# Fitting a nanobody around a proline

A proline sits in a loop near the start of the methylated-DNA--protein-cysteine methyltransferase of Trueperella, a DNA repair enzyme and the target of this nanobody. Every structure and binding effect here was inferred by computation, not observed in an experiment.

Target sequence: MYTTYLSPIGRLIINDDGVLRGLWTEDNAPSVVSTRPATGPVATWLDAYFAGENPPVTFPVEPEGTEFQQAVWEALRDIPYGQTRTYGQLAAAVGKSLARSTSARAIGTALGKNPILIVVPCHRVVGADGTLTGYAGGLERKRALLALENAPLRS

Starting nanobody: QVQLQESGGGLVQPGGSLRLSCAASGSISGMYFLGWYRQAPGKQREQVATIDHQGIPIYADSVKGRFTISRDNAKNTVYLQMNSLKPEDTAVYYCNAFYRRSGGKRLESWGQGTQVTVSS

Here is the predicted structure of the unmutated complex.
Amino acid sequence: MYTTYLSPIGRLIINDDGVLRGLWTEDNAPSVVSTRPATGPVATWLDAYFAGENPPVTFPVEPEGTEFQQAVWEALRDIPYGQTRTYGQLAAAVGKSLARSTSARAIGTALGKNPILIVVPCHRVVGADGTLTGYAGGLERKRALLALENAPLRS
Amino acid sequence: QVQLQESGGGLVQPGGSLRLSCAASGSISGMYFLGWYRQAPGKQREQVATIDHQGIPIYADSVKGRFTISRDNAKNTVYLQMNSLKPEDTAVYYCNAFYRRSGGKRLESWGQGTQVTVSS
């Protein structure tokens, strides 16, 4: 079921049917028509998150993707609130997890395919010099999320 | 409970300017996002301009370059400077704050709204 959430960074589109499978900014969401406001645990989580809290994720989160994509998105969930990792650091973690070589470029491609923004925290991945280089929701939103979390930012 | 009071709405000609103010009944320093939303007749409420505790703004694409949000923590007030107003900016403008509350009863506050009408 697709629902909407009116957030400080714009309207978000949520795909949740007891399991969270999608969370997008409106301009990056799949082509769906829904005016139904989000309720339940994902909406409650977003309320707390945008209020500056670090709420625990207590609902099932199941993004759909390849084995490599899933390994990348799972490694993202290990990045603590308010911290960042570089693409290279994430590549090393994923490579160790899959027992095979990977690269920062392959990581960046998988991050761009993240279907569950914010909850799967691809916004916490930055360039080696701390620069913001990409985000499916746009760099202004990435910067806002990092600022909300009091993460280190490069101007 | 923090209360929000909007002011500065009114009737203005296309191309004109208005400045909205939102005064909070208490400190806004504990509020992580403050800002403005609007609702035109028959439409869903939409985010217009928000500003975080570090002063970083986010604008809707439809207002970028024309509207400027700012906050004054000493006065517990947030402002929206609206320039180059268009008829499609006609709406009720609501102030909103997202904040943490002890006891968890409310995670946000809304003002009552102020009408902005842009017409000849």
């Amino acid at each position: 079921m697709y629902t909407t959430y009116l957030s400080p960074i714009g309207r978000l589109i949520i795909n949740d049917d007891g399991v969270l499978r999608g969370l997008w900014t409106e301009d990056n969401a799949p082509s769906v028509v829904s005016t139904r406001p989000a309720t339940g645990p994902v909406a409650t989580w977003l309320d707390a998150y945008f209020a500056g809290e670090n709420p625990p994720v207590t609902f099932p989160v199941e993004p759909e993707g390849t084995e490599f994509q899933q390994a990348v998105w799972e490694a993202l969930r290990d990045i603590p609130y308010g911290q960042t990792r570089t693409y290279g650091q994430l590549a090393a973690a994923v490579g160790k997890s899959l027992a095979r070589s990977t690269s920062a470029r392959a990581i960046g491609t998988a991050l761009g395919k993240n279907p569950i923004l914010i909850v799967v925290p691809c916004h916490r991945v930055v360039g080696a010099d701390g620069t913001l280089t990409g985000y499916a929701g746009g760099l202004e939103r990435k910067r806002a999320l990092l600022a909300l979390e009091n993460a280190p930012l490069r101007s | 409970q923090v209360q929000l009071q909007e002011s500065g709405g009114g009737l203005v000609q296309p191309g004109g300017s208005l400045r909205l103010s939102c005064a909070a009944s208490g400190s806004i320093s504990g509020m992580y996002f403050l800002g403005w939303y609007r609702q035109a007749p028959g439409k869903q409420r939409e985010q217009v301009a928000t500003i975080d505790h570090q002063g970083i703004p986010i604008y809707a694409d439809s207002v970028k370059g024309r509207f400027t949000i700012s906050r004054d923590n000493a006065k517990n007030t947030v402002y929206l400077q609206m320039n180059s107003l268009k008829p499609e900016d006609t709406a009720v403008y609501y102030c909103n704050a997202f904040y943490r509350r002890s006891g968890g009863k409310r995670l946000e506050s809304w003002g009552q709204g102020t009408q902005v009408t842009v017409s000849s």

Numbering runs sequentially along each chain, without an antibody scheme. The target's Pro8 was initially surrounded by the binder's Phe33, Gln47, Thr50 and Phe98. Each variant was compared with its parent, the best design up to then.

## 1. I56F

The binder's Ile56, in CDR2, rested against the target's helical Arg143. I56F was predicted to favor binding and was carried forward. Phenylalanine kept the same partner, so the contacts alone did not explain the gain, although a ring can lie flat along arginine.

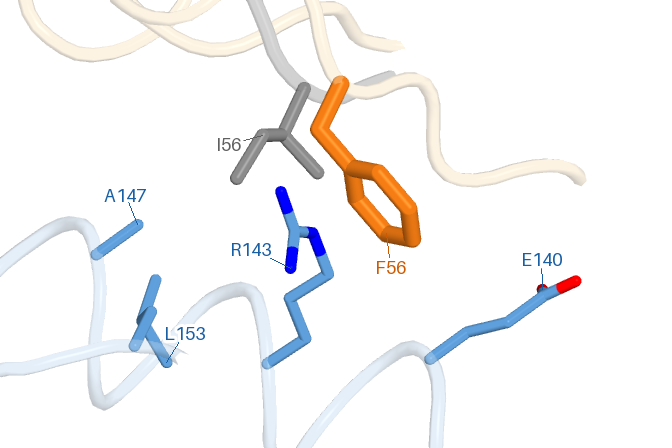
I56F beside target Arg143, with the old side chain gray, the new one orange and target residues blue. The close-ups each come from a single predicted structure, whose polar contacts are dashed; the text counts only contacts that most of the models share.

## 2. T50L + F56R

The binder's Thr50 hydrogen-bonded to the backbone of target Pro8, and its Phe56 touched target Arg143. With both edits, binding was expected to fall sharply, and the parent stayed. No reliable pose emerged. Leucine lacks threonine's hydroxyl, and arginine might repel Arg143, so either edit could have contributed.

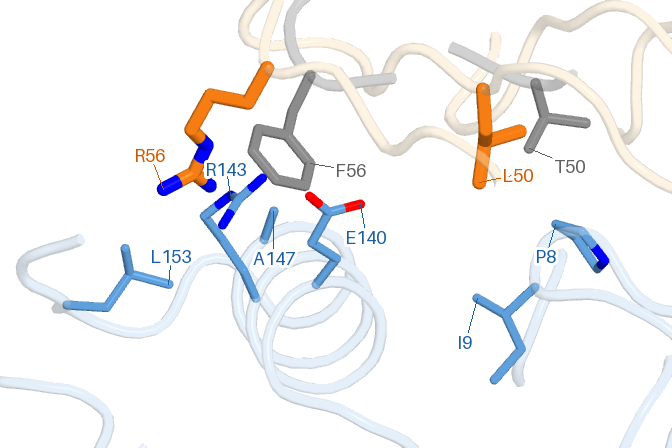
T50L + F56R near target Pro8 and Arg143.

## 3. H53G + F56I + R106L

On the target, the binder's His53 touched Ala147 and hydrogen-bonded to Asn150, Phe56 met Arg143, and CDR3's Arg106 formed a salt bridge with Asp47. This variant was a much weaker predicted binder and was dropped. It could not be placed with confidence, perhaps because two polar anchors disappeared together.

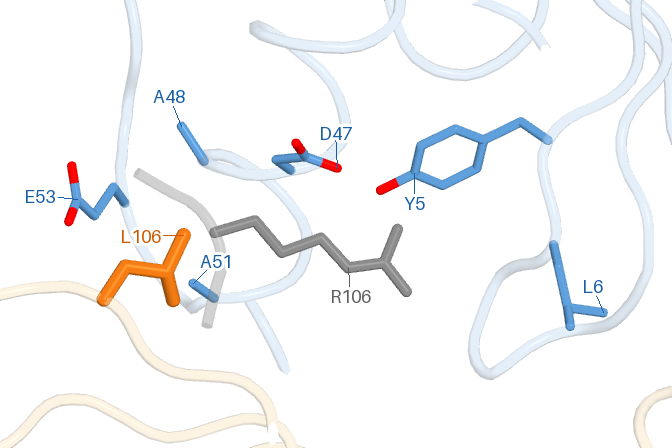
R106L overlaid on the parent's pose near target Asp47.

## 4. F33E

The binder's Phe33, in CDR1, nestled among the target's Pro8, Phe50 and Leu148. In the model, F33E strongly disfavored binding and was discarded. The pose became uncertain, probably because this greasy patch offered nothing to compensate a buried negative charge.

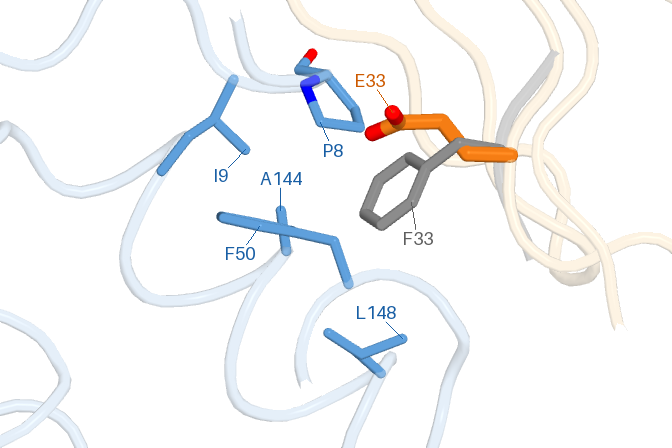
F33E overlaid on the parent's pose among target Pro8, Phe50 and Leu148.

## 5. F98L + R106L

In the binder's CDR3, Phe98 covered target Pro8 and Phe50, while Arg106 paired with target Asp47. Binding was expected to drop steeply, so neither edit was kept. Both leucines found different target partners: Leu98 met Leu6 and Gly10, and Leu106 met Ser7 and Pro8. Losing both ring and salt bridge may have freed CDR3 from the helix.

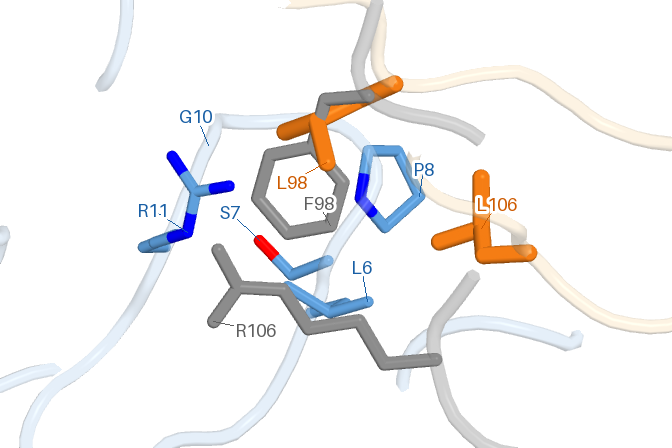
F98L + R106L near target Leu6, Pro8 and Gly10, with the parent overlaid on the new pose.

## 6. F98M + R106E

These edits replaced the same binder residues, the ring over target Pro8 and Phe50 and the arginine at target Asp47. The variant was computed to bind far more weakly and was set aside. It had no dependable pose. Glutamate would plausibly repel Asp47, though methionine's share of the loss remained unknown.

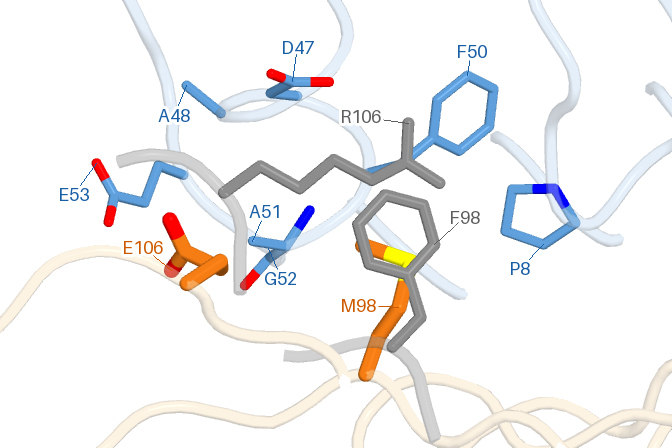
F98M + R106E overlaid on the parent's pose near target Pro8, Asp47 and Phe50.

## 7. F33Q + R100K

The binder's Phe33 touched target Pro8, Phe50 and Leu148, and its Arg100 formed a salt bridge with target Glu53. Together the edits were predicted to disfavor binding, and the parent remained. Gln33 no longer reached Phe50, and Lys100 touched Glu53 without the bridge. Either loss might have mattered.

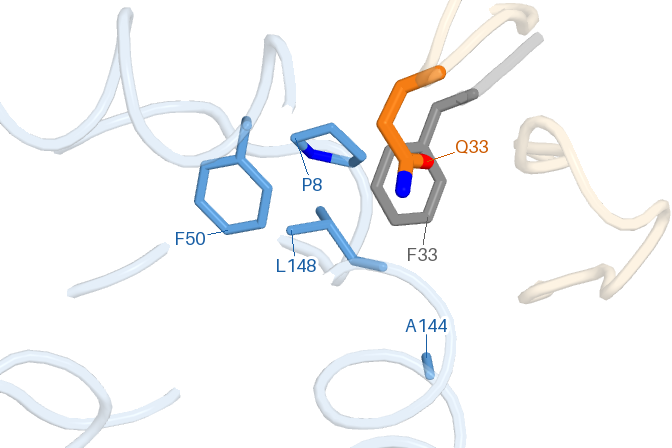
F33Q beside target Pro8, Phe50 and Leu148.

## 8. F33L

The binder's Phe33, lying between target Pro8, Phe50 and Leu148, was this time changed alone. Expected binding decreased greatly, and the edit was dropped. Leucine kept Pro8 and Phe50 but missed Leu148. Hydrophobicity alone was apparently insufficient, though the contacts did not account for so large a loss.

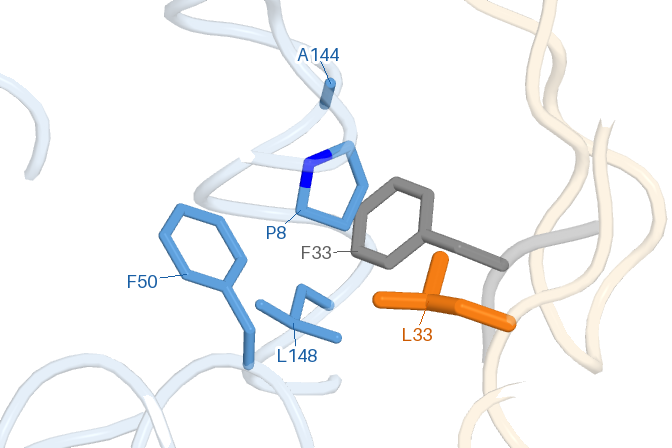
F33L among target Pro8, Phe50 and Leu148.

## 9. Y32R + F33W + F56S

The binder's Tyr32 touched target Gly52 and Leu148, Phe33 occupied the Pro8 patch, and Phe56 met target Arg143. Predicted binding was about the same as the parent's, and the parent was retained. Arg32 reached target Ala51, while Trp33 touched target Pro8 and Ile9 and hydrogen-bonded to the backbone of target Phe50. Ser56 made no lasting contact, so gains and losses may have cancelled.

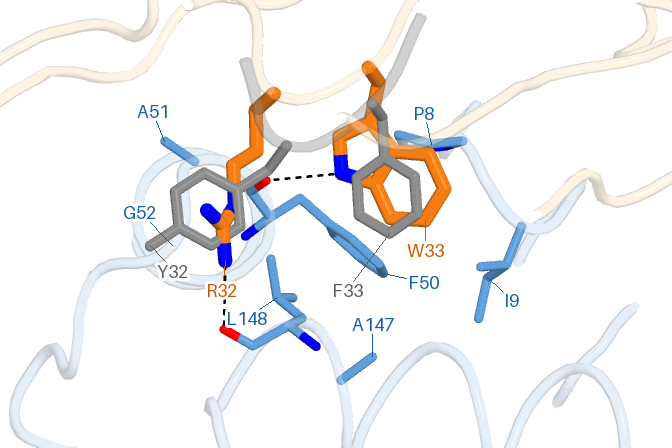
Y32R + F33W near target Pro8, Ile9, Phe50 and Ala51.

## 10. D52L + I58V

In CDR2, the binder's Asp52 only grazed target Ala144 and Ala147, while Ile58 touched target Ile9 and Ala144. The pair favored binding in the prediction and joined the parent. Leu52 settled against target Ala147 and Leu148, and Val58 kept Ile9. Replacing a charge beside a nonpolar helix face was a plausible benefit, but neither edit was tested alone.

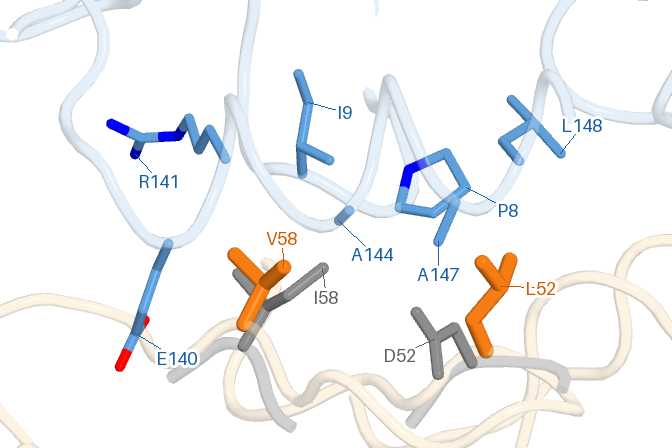
D52L + I58V near target Ile9, Ala144, Ala147 and Leu148.

## 11. V58Y + G104Y

The binder's Val58 touched target Ile9, while Gly104, in CDR3, had no persistent partner. Binding was expected to decline severely, and both edits were discarded. Tyr58 added target Glu140 and a hydrogen bond to target Arg141, but Tyr104 found nothing. The pose shifted, and binder Tyr32 and Phe33 left target Leu148. That rearrangement may have outweighed the local gain.

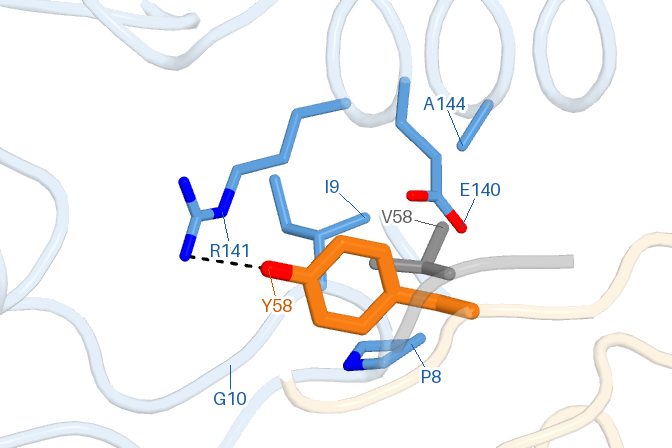
V58Y beside target Ile9, Glu140 and Arg141.

## 12. V58F + Y59R + R100Y

On the target, the binder's Val58 met Ile9, Tyr59 hydrogen-bonded through its backbone to Glu140, and Arg100 paired with Glu53. This was a far weaker binder in the model and went no further. Phe58 added target Arg141, and Arg59 kept the backbone bond. Tyr100 traded the salt bridge for target Pro8, Asp47, Phe50 and Ala51, possibly contributing to another shift of the pose.

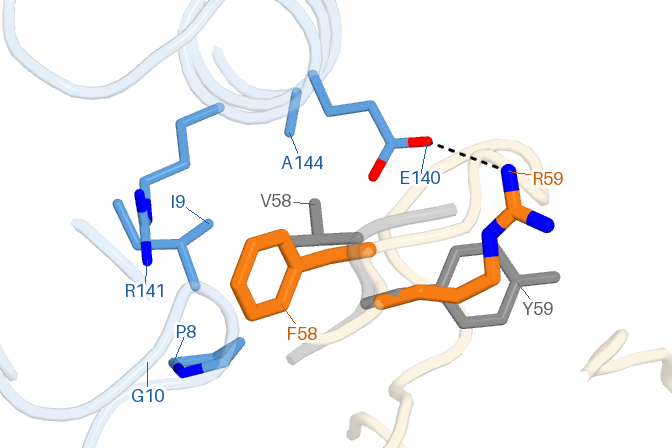
V58F + Y59R near target Ile9, Glu140 and Arg141.

## 13. Y32W + L52A + Y59S

The binder's Tyr32 touched target Ala51, Gly52 and Leu148, Leu52 covered target Ala147 and Leu148, and the Tyr59 backbone bonded to target Glu140. The combination was predicted to disfavor binding heavily and was not kept. Trp32 held its partners and added a hydrogen bond to Ala51's backbone, and Ser59 kept its bond. Ala52 reached only target Ala144, making lost bulk there a reasonable suspect.

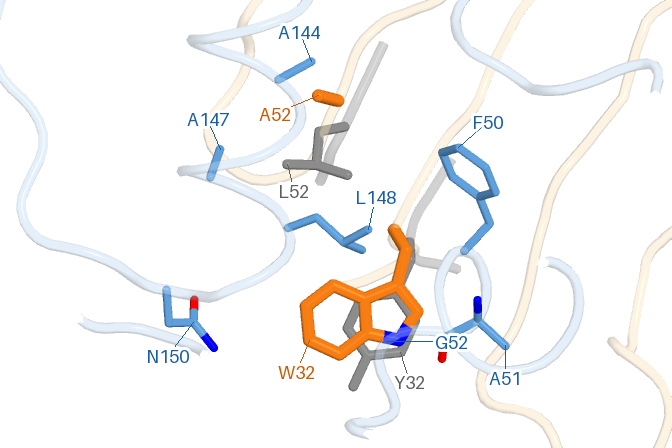
Y32W + L52A near target Ala51, Ala144, Ala147 and Leu148.

## 14. F56I

The binder's Phe56 now spanned target Arg143, Ala147 and Leu153. With isoleucine restored, binding was expected to stay roughly level, and the parent kept phenylalanine. Of those partners, Ile56 retained only Arg143. The ring's earlier advantage therefore seemed to depend on its surroundings.

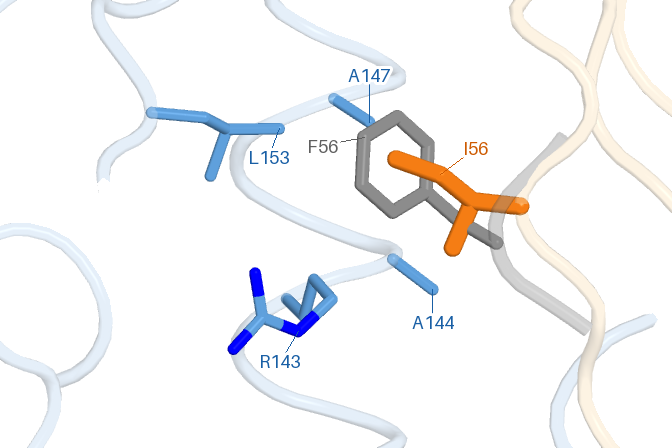
F56I near target Arg143, Ala147 and Leu153.

## 15. Y32S + F33A

The binder's Tyr32 met target Ala51, Gly52 and Leu148, and its Phe33 met target Pro8, Phe50, Ala144 and Leu148. The variant differed little in predicted binding and did not replace the parent. Ser32 hydrogen-bonded to the target backbone at Phe50, Ala51 and Gly52, while Ala33 kept only Pro8. Binder Leu52 moved onto target Pro8 and Ile9, perhaps helping to compensate for the missing rings.

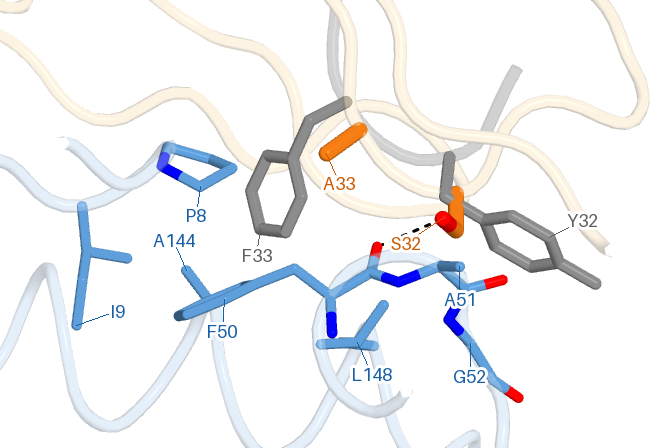
Y32S + F33A near target Pro8, Phe50, Ala51 and Gly52.

## 16. V58P

The binder's Val58 leaned against target Ile9. V58P was computed to disfavor binding strongly and was dropped. Proline kept Ile9 and added target Ala144, but neighboring binder Tyr59 lost its backbone bond to target Glu140. That bond had also vanished in neutral variants, so backbone strain from proline seemed a likelier cause.

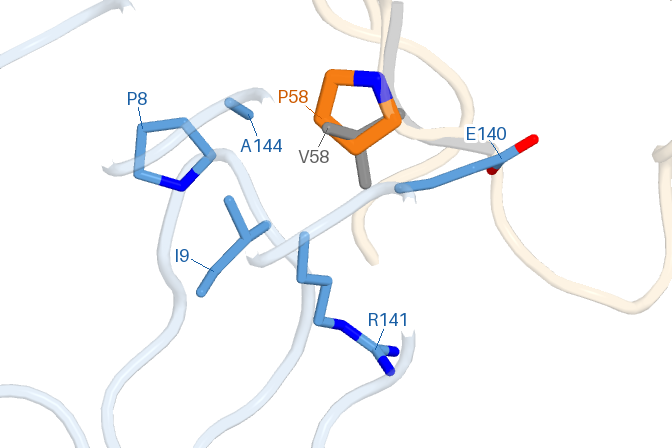
V58P near target Ile9, Glu140 and Ala144.

## 17. F33Y + Q54R + V58F

The binder's Phe33 occupied the Pro8 patch, Gln54 hydrogen-bonded to target Asn150 and the backbone of target Ala147, and Val58 touched target Ile9. Binding was expected to increase, and all three edits were kept. On the target, Tyr33 held Pro8 and Phe50, Arg54 bonded to the Leu148 backbone and touched Asn150, and Phe58 spanned Ile9, Glu140 and Arg141. No edit could be credited alone. V58F had also appeared in variant 12, so its value probably depended on its companions.

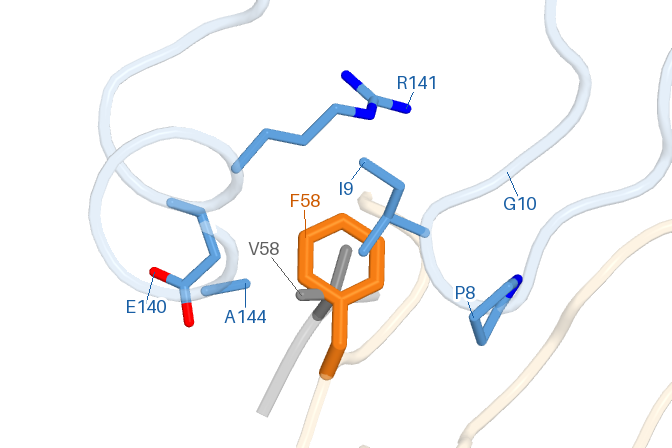
V58F beside target Ile9, Glu140 and Arg141.

## What this target wants

Variant 17 was the best design, predicted to bind far better than the start, with a confidently modelled interface. Its net edits were F33Y + D52L + Q54R + I56F + I58F.

Final nanobody: QVQLQESGGGLVQPGGSLRLSCAASGSISGMYYLGWYRQAPGKQREQVATILHRGFPFYADSVKGRFTISRDNAKNTVYLQMNSLKPEDTAVYYCNAFYRRSGGKRLESWGQGTQVTVSS

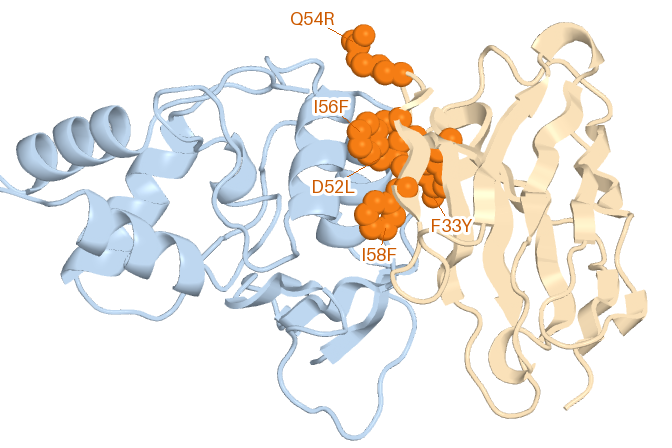
The final complex, with the target pale blue, the binder pale orange and changed side chains as orange spheres.

The predictions favored a largely nonpolar collar around the target's Pro8 and Ile9. That meant an aromatic at binder position 33, leucine at 52, and Thr50 and Gln47 hydrogen-bonding to the Pro8 backbone. Alanine at 33 was tolerated alongside Ser32. The binder's framework extended the interface, with Tyr37, Gln44 and Arg45 meeting target Leu6 and Arg11.

Along the target helix bearing Arg141 and Arg143, the best model placed phenylalanines at binder positions 56 and 58, though both were sensitive to context, with Arg54 near the helix end. The target's acidic residues suited positive partners: binder Arg106 for Asp47, Lys64 for Glu140, and a CDR3 arginine for Glu53, finally Arg101.

On the binder, the predictions argued against glutamate or leucine at 33 and proline at 58. Replacing Thr50, Phe98, Arg100 or Arg106, or shrinking Leu52, also deserved caution, although those edits were only tried in combinations.